# Edits to a minibinder against the Capon-like PID domain

The target was the PID domain of the Capon-like protein from Drosophila melanogaster. Its binding site comprised a stretch of beta sheet together with neighboring helices and loops.

Target sequence: FFHGITFQAKFVGWEEVPRPNTRAEIVQAMRRIRYECKVQNLKKRKVTIHISVNGVRVVLKKRRRKKKNWTNDPEDIELLNHPIYRIFYVSHDSSDLKIFSYIARDASTDTFKCSVFKSHKKSQAMRIVRTVGQAFEVCHKFNLHKNSLEPNDERSDISSSELLDVEQIS

Starting design, an 80-residue minibinder: QYMYLFLMQDVNLEMLKGKKFSDKEWMRVRMAAYEVFENNEEFKEALKKIEEMDEAKGIEAADKIKDKIVEKVREKLAQQ

Here is the predicted structure of the unmutated complex.
Amino acid sequence: FFHGITFQAKFVGWEEVPRPNTRAEIVQAMRRIRYECKVQNLKKRKVTIHISVNGVRVVLKKRRRKKKNWTNDPEDIELLNHPIYRIFYVSHDSSDLKIFSYIARDASTDTFKCSVFKSHKKSQAMRIVRTVGQAFEVCHKFNLHKNSLEPNDERSDISSSELLDVEQIS
Amino acid sequence: QYMYLFLMQDVNLEMLKGKKFSDKEWMRVRMAAYEVFENNEEFKEALKKIEEMDEAKGIEAADKIKDKIVEKVREKLAQQ
Repeated sequence: FFHGITFQAKFVGWEEVPRPNTRAEIVQAMRRIRYECKVQNLKKRKVTIHISVNGVRVVLKKRRRKKKNWTNDPEDIELLNHPIYRIFYVSHDSSDLKIFSYIARDASTDTFKCSVFKSHKKSQAMRIVRTVGQAFEVCHKFNLHKNSLEPNDERSDISSSELLDVEQIS
Repeated sequence: QYMYLFLMQDVNLEMLKGKKFSDKEWMRVRMAAYEVFENNEEFKEALKKIEEMDEAKGIEAADKIKDKIVEKVREKLAQQ
């Protein structure tokens, strides 16, 4: 059994964006976010990115000093958690293949979040992007009958949040 | 497949261009696009050829296939 794949990256930032209509708009948003973070001299934050059929979960890591927190404390802060059906687009920046982003809908509204990351190597960024695509493919292939590979169907899947997504918000 | 991901994401963008949509409508479009590609060997073969091209030629060829896939996805959804 497989619960997903975890990657290390740096979080650059995010921005609320209007619904993208083209790939060019997505790339421009990603580059704007990078530029604004550079101009403001903002430091990238170390994160783990967990990718599974349940979606993309991003957790802030506080382990740069490795021995700082010997109490094994839960300083890991969840920055982002988007189910697969809320992830709209994942891309990289062709001018710097270490940079990648994804756009997700945080709620059943017309507001979207473009979140930008940087990997140590371009090969790792490409693996992360490919892994998100594989999660989409698995969800599509099994969605008709087996969305229960994620625990959506058995316990919390048919919960109020899923029912709200289907009908009652729109 | 790296090129598959971007091709299908661009199909989905085109299907929803200029439209307001719910999460359910978004998923319906994504599933229809997935099924159209999976049931059409022409698209699978074309994508394999595109993956062998250099980046610039591959992108141009992928746009042409995108348009064909979008057309079939619209036809599929219209049956509903």

The binder met the site mainly through its first two helices and the loop between them. These faced the target strand from F88 to H92, the target helix running through V129, F136 and H140, and nearby target residues including R19 to R23 and R105. All structures were computed, so every effect on binding is a prediction rather than a measurement. Each candidate was built from, and compared with, the best design at that point, called the parent sequence.

(1) Relative to the parent sequence, R30W made the predicted interaction with the target weaker. In the binder's second helix, R30 had hydrogen-bonded to target H140 and the backbone of target I84 while resting against F136. Tryptophan lay against F136 and H140 but formed neither bond, and the binder shifted. Aromatic packing apparently could not replace the long polar reach of arginine, and R30 was retained.

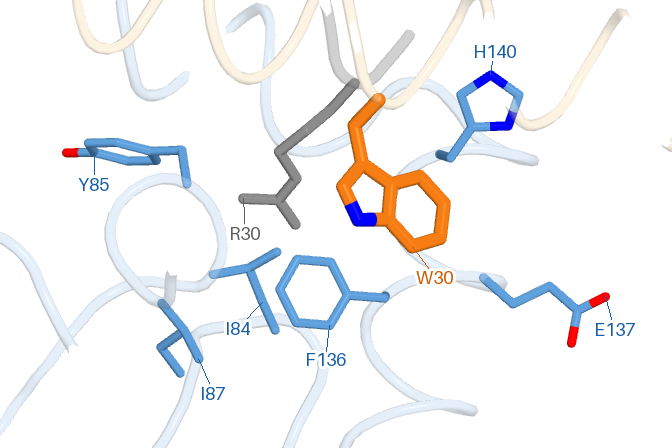
Binder edit R30W near target I84, F136 and H140, with the old side chain in gray, the new one in orange and target residues in blue. Throughout, dashed lines are the polar contacts of just the one model drawn; the description keeps to bonds found in a majority of the models.

(2) Against the target, the L13M candidate was predicted to perform better than the parent sequence. This first-helix position kept its contacts with target T22, F88 and Y89 and now also reached N21. The longer, unbranched methionine probably fitted more easily between the target's loop and strand. The edit was carried forward.

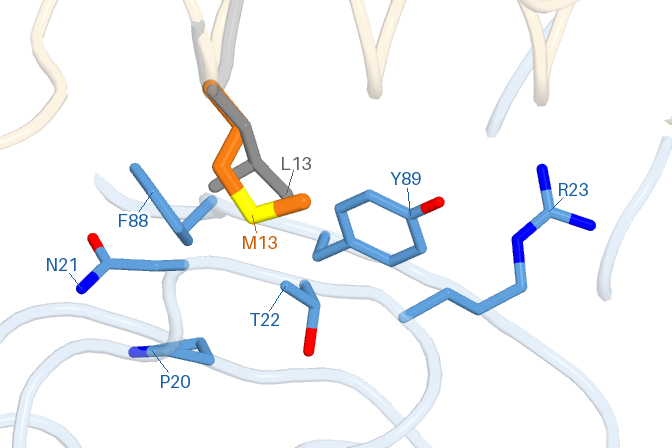
L13M among target N21, T22, F88 and Y89, with the old binder laid onto the new pose.

(3) For I59V, the computed result was essentially no change from the parent sequence. Neither isoleucine nor valine at this position in the binder's fourth helix made lasting contact with the target, which may explain why shortening the side chain mattered little. The edit was not adopted.

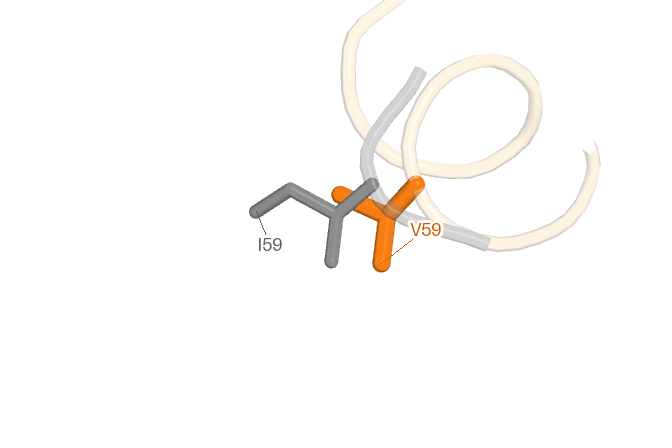
I59V, with no target residue close enough to be drawn.

(4) Compared with the parent sequence, Q9I made the modeled interaction far weaker. Q9, in the binder's first helix, had rested on target Y89 and V90 and hydrogen-bonded to the V90 backbone. The candidate could not be placed reliably on the target, so its contacts were unknown. An isoleucine side chain cannot form that bond, a plausible cause of the decline, and Q9 stayed.

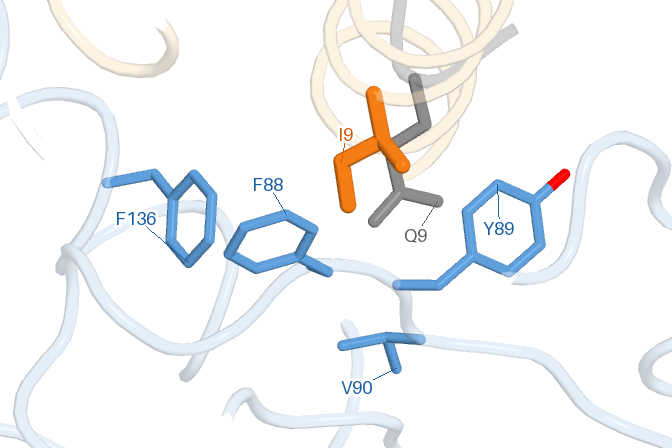
Q9I beside target F88, Y89, V90 and F136.

(5) The F21Y candidate was predicted to perform on par with the parent sequence. In the binder's connecting loop, either ring sat against target R19, F88, R105 and F112, and the backbone hydrogen bond to R105 persisted. The added hydroxyl found no bonding partner on the target, and phenylalanine was kept.

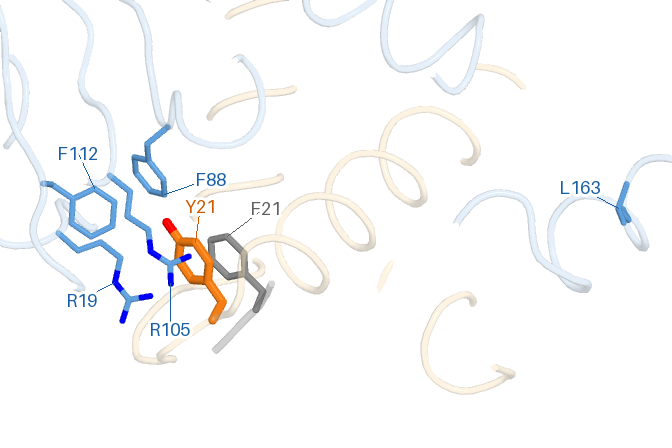
F21Y among target R19, F88, R105 and F112.

(6) K19W was a regression from the parent sequence in predicted binding. This binder loop residue hydrogen-bonded to target R19 through its backbone both before and after the edit. Contacts elsewhere were gained and lost, but those at the edited position did not explain the result. The edit was discarded.

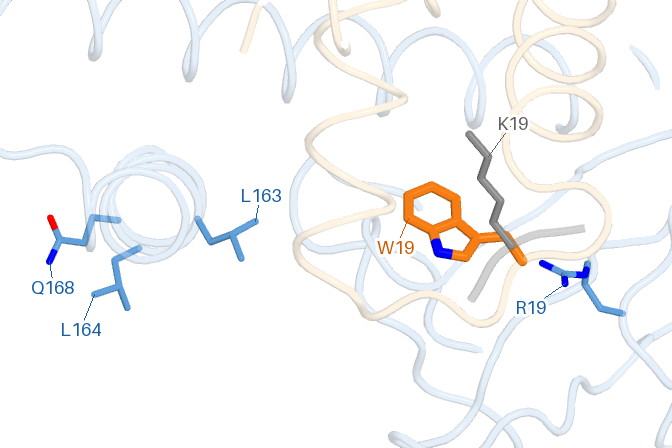
K19W near target R19, L163, L164 and Q168.

(7) Relative to the parent sequence, Q9M weakened the predicted interaction. Methionine preserved the first helix's packing against target Y89 and V90 and added F136, but the hydrogen bond to the V90 backbone disappeared. Together with Q9I, this suggested that the target strand needed a polar partner here more than additional hydrophobic contact. Glutamine again remained.

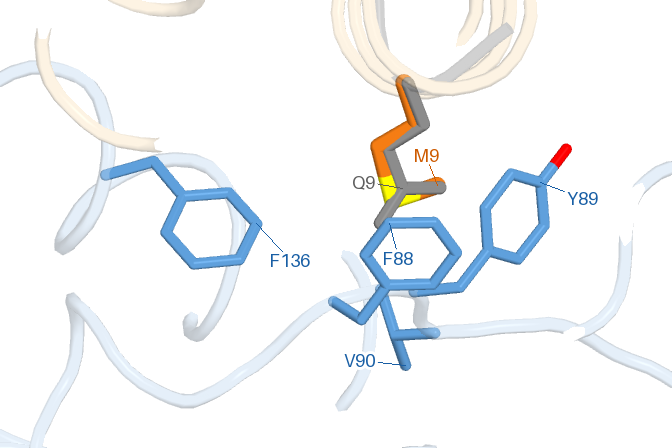
Q9M beside target F88, Y89, V90 and F136.

(8) Against the target, the F6Y candidate was computed to perform slightly better than the parent sequence. The ring, in the binder's first helix, still touched target R23, Y89 and S91, and now also met H92, hydrogen-bonding to its side chain and backbone. Binder Y2 lost its own bond to H92, an exchange that may have limited the benefit of the new hydroxyl. F6Y joined the parent sequence.

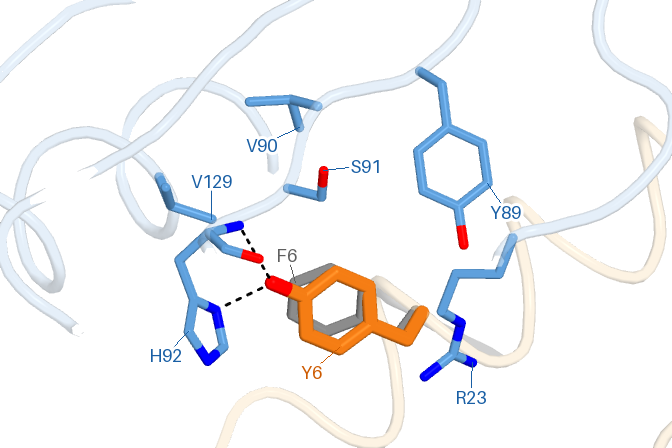
F6Y near target R23, Y89, S91 and H92.

(9) K19W, repeated on the parent sequence that now carried Y6, was a probable regression in modeled binding. The loop's backbone bond to target R19 again survived, leaving no clear local explanation. Among changes elsewhere, binder Y6 lost its packing against target H92, and binder M13 against target F88. The edit was set aside.

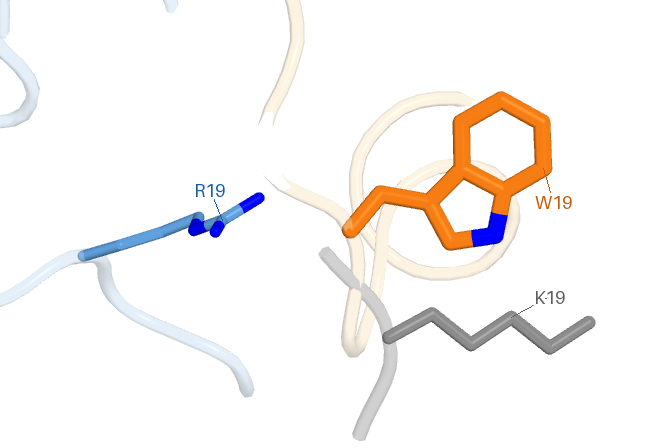
K19W beside target R19.

(10) Together, K24E and I59V made the predicted interaction neither stronger nor weaker than that of the parent sequence. In the binder's second helix, K24 had only grazed target L149, whereas glutamate lay against target V166. Binder position 59 still had no lasting target contact. Since I59V alone had been neutral, the charge reversal appeared to matter little at this peripheral position. Neither edit was kept.

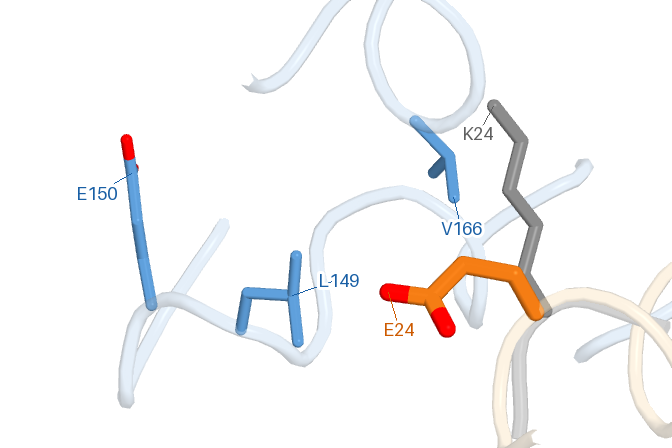
K24E near target L149, E150 and V166.

(11) The candidate combining N12M and W26Q was predicted to perform better than the parent sequence. In the binder's first helix, N12 had lacked a stable target contact, while methionine reached target F88. In the second helix, glutamine preserved the contact that W26 had made with F88 and added hydrogen bonds to the backbone of target Y85 and I87. The binder shifted, and its S22 backbone gained a bond to target R105. Both the nonpolar cover over F88 and the amide's backbone bonds could have helped, but neither edit was tested alone. Both were carried forward.

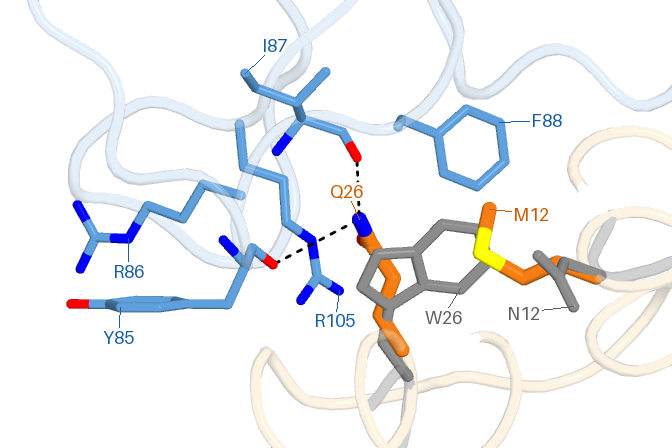
W26Q and N12M with target Y85, I87, F88 and R105.

(12) K19I marked a step back from the parent sequence in predicted binding. Isoleucine kept the loop's backbone bond to target R19 and added contacts with target E167 and Q168. However, the binder moved, its M12 left target F88, and its F21 backbone lost the bond to target R105. As with tryptophan, a hydrophobic side chain may have suited this loop less well than lysine, which was retained.

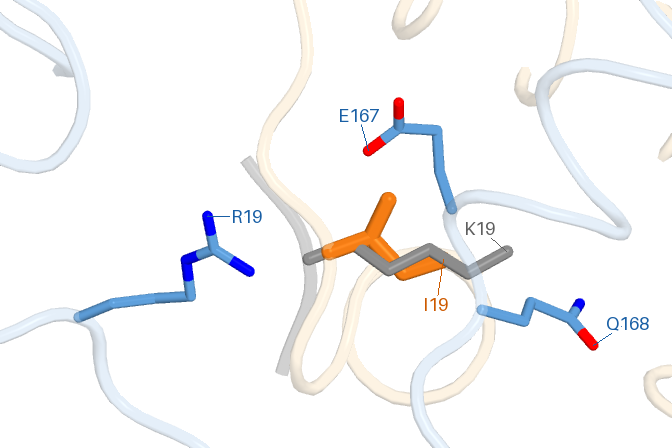
K19I near target R19, E167 and Q168, with the old binder laid onto the new pose.

(13) Relative to the parent sequence, Y6F with Q26M made the computed interaction far weaker. Binder position 6 lost its hydrogen bonds to target H92, although the ring still touched that residue. Methionine at binder position 26 lay against target R86 and F88 without the bonds to the Y85 and I87 backbone. Removing polar anchors from both helices probably caused the decline. The small effect of F6Y earlier hinted that Q26M mattered, but their shares were not separated. Both edits were dropped.

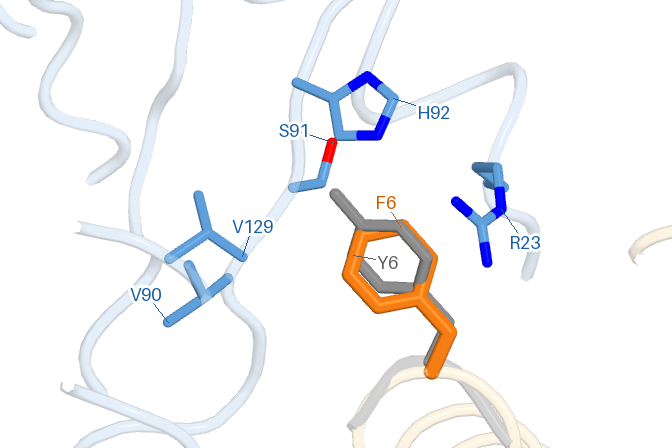
Y6F near target R23, S91, H92 and V129.

(14) Against the target, the M31F candidate was expected to perform about as well as the parent sequence. Both side chains rested on target C139 and H140 from the binder's second helix, suggesting that this surface accepted either a flexible or an aromatic nonpolar group. Methionine stayed.

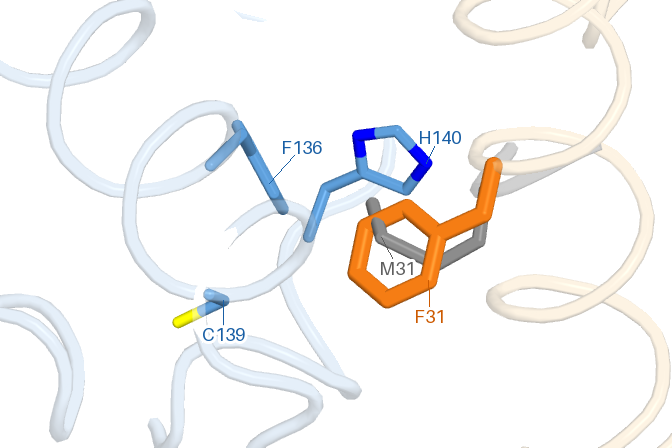
M31F beside target F136, C139 and H140.

(15) The pairing of Q9R and F21Y was a large predicted regression from the parent sequence. Binder Q9 had bonded to the backbone of target V90, and binder F21 had lain against target R19, F88 and R105, but the candidate yielded no trustworthy bound arrangement. F21Y alone had been neutral in an earlier parent sequence, making Q9R the likelier cause. Arginine can donate hydrogen bonds, but its length and charge may not have suited the space held by glutamine. Neither edit was adopted.

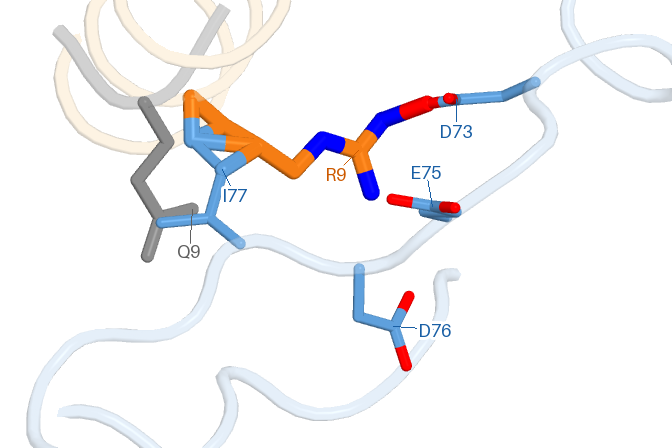
Q9R with target D73, E75, D76 and I77, with the old binder laid onto the new pose.

(16) Compared with the parent sequence, I59D made the modeled interaction weaker. Aspartate formed a salt bridge with target R23 where isoleucine had made no lasting contact, but binder Y6 lost packing against target H92 and V129, and binder M12 against target F88. Because valine had been tolerated, this fourth-helix position may have needed a nonpolar residue to support the binder's own fold. The edit was rejected.

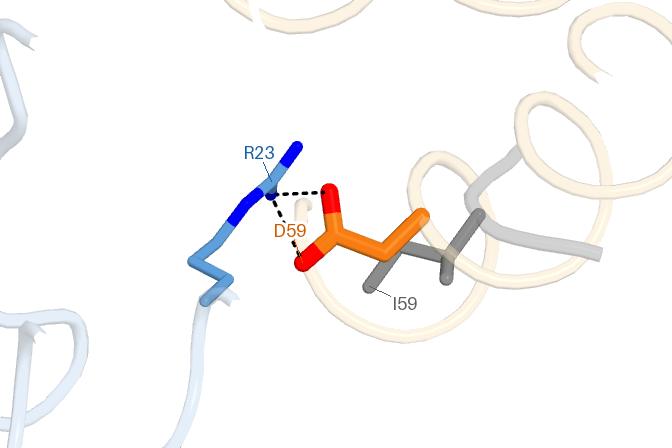
I59D beside target R23.

The best design overall was candidate 11, which carried F6Y, N12M, L13M and W26Q. It was predicted to bind far better than the starting design, and its interface was modeled with confidence.

Final sequence: QYMYLYLMQDVMMEMLKGKKFSDKEQMRVRMAAYEVFENNEEFKEALKKIEEMDEAKGIEAADKIKDKIVEKVREKLAQQ

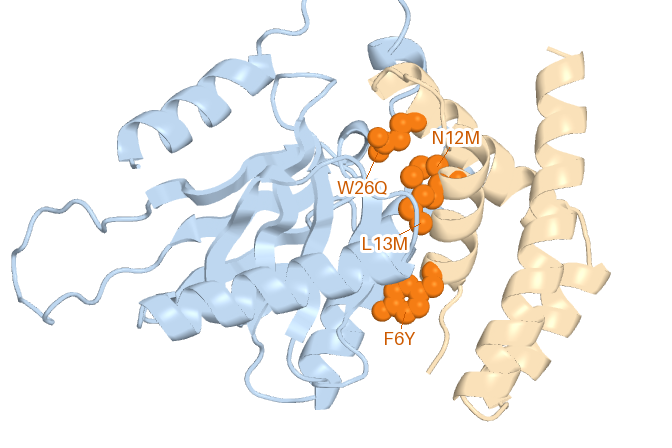
The whole final complex, with the target in pale blue, the binder in pale orange and the side chains that differ from the start as orange spheres.

The predictions favored a binder whose polar side chains hydrogen-bonded to the target backbone from Y85 to H92. Binder Q9, paired with target V90, was the clearest case, since every candidate replacing it fared worse. Binder R30 bonded to target I87 and F88 in the final model, binder Q26 to target Y85 and I87, and binder Y6, with a slight benefit, to target H92.

Around these bonds, the models favored nonpolar cover over target F88 and Y89: methionine at binder position 13, a phenylalanine or tyrosine ring at 21, and methionine at 12, whose benefit was seen only together with Q26. Binder position 31 accepted methionine or phenylalanine against target C139 and H140. Binder D23 formed salt bridges with target R86 and R105, although no edit tested it.

The predictions argued against trading the polar anchors for hydrophobic side chains, putting arginine at binder position 9, replacing binder K19 with tryptophan or isoleucine, and introducing aspartate at binder position 59. An added contact was not enough by itself: Q9M, K19I and I59D each gained new target partners while giving up existing interactions, and each was predicted to bind more weakly.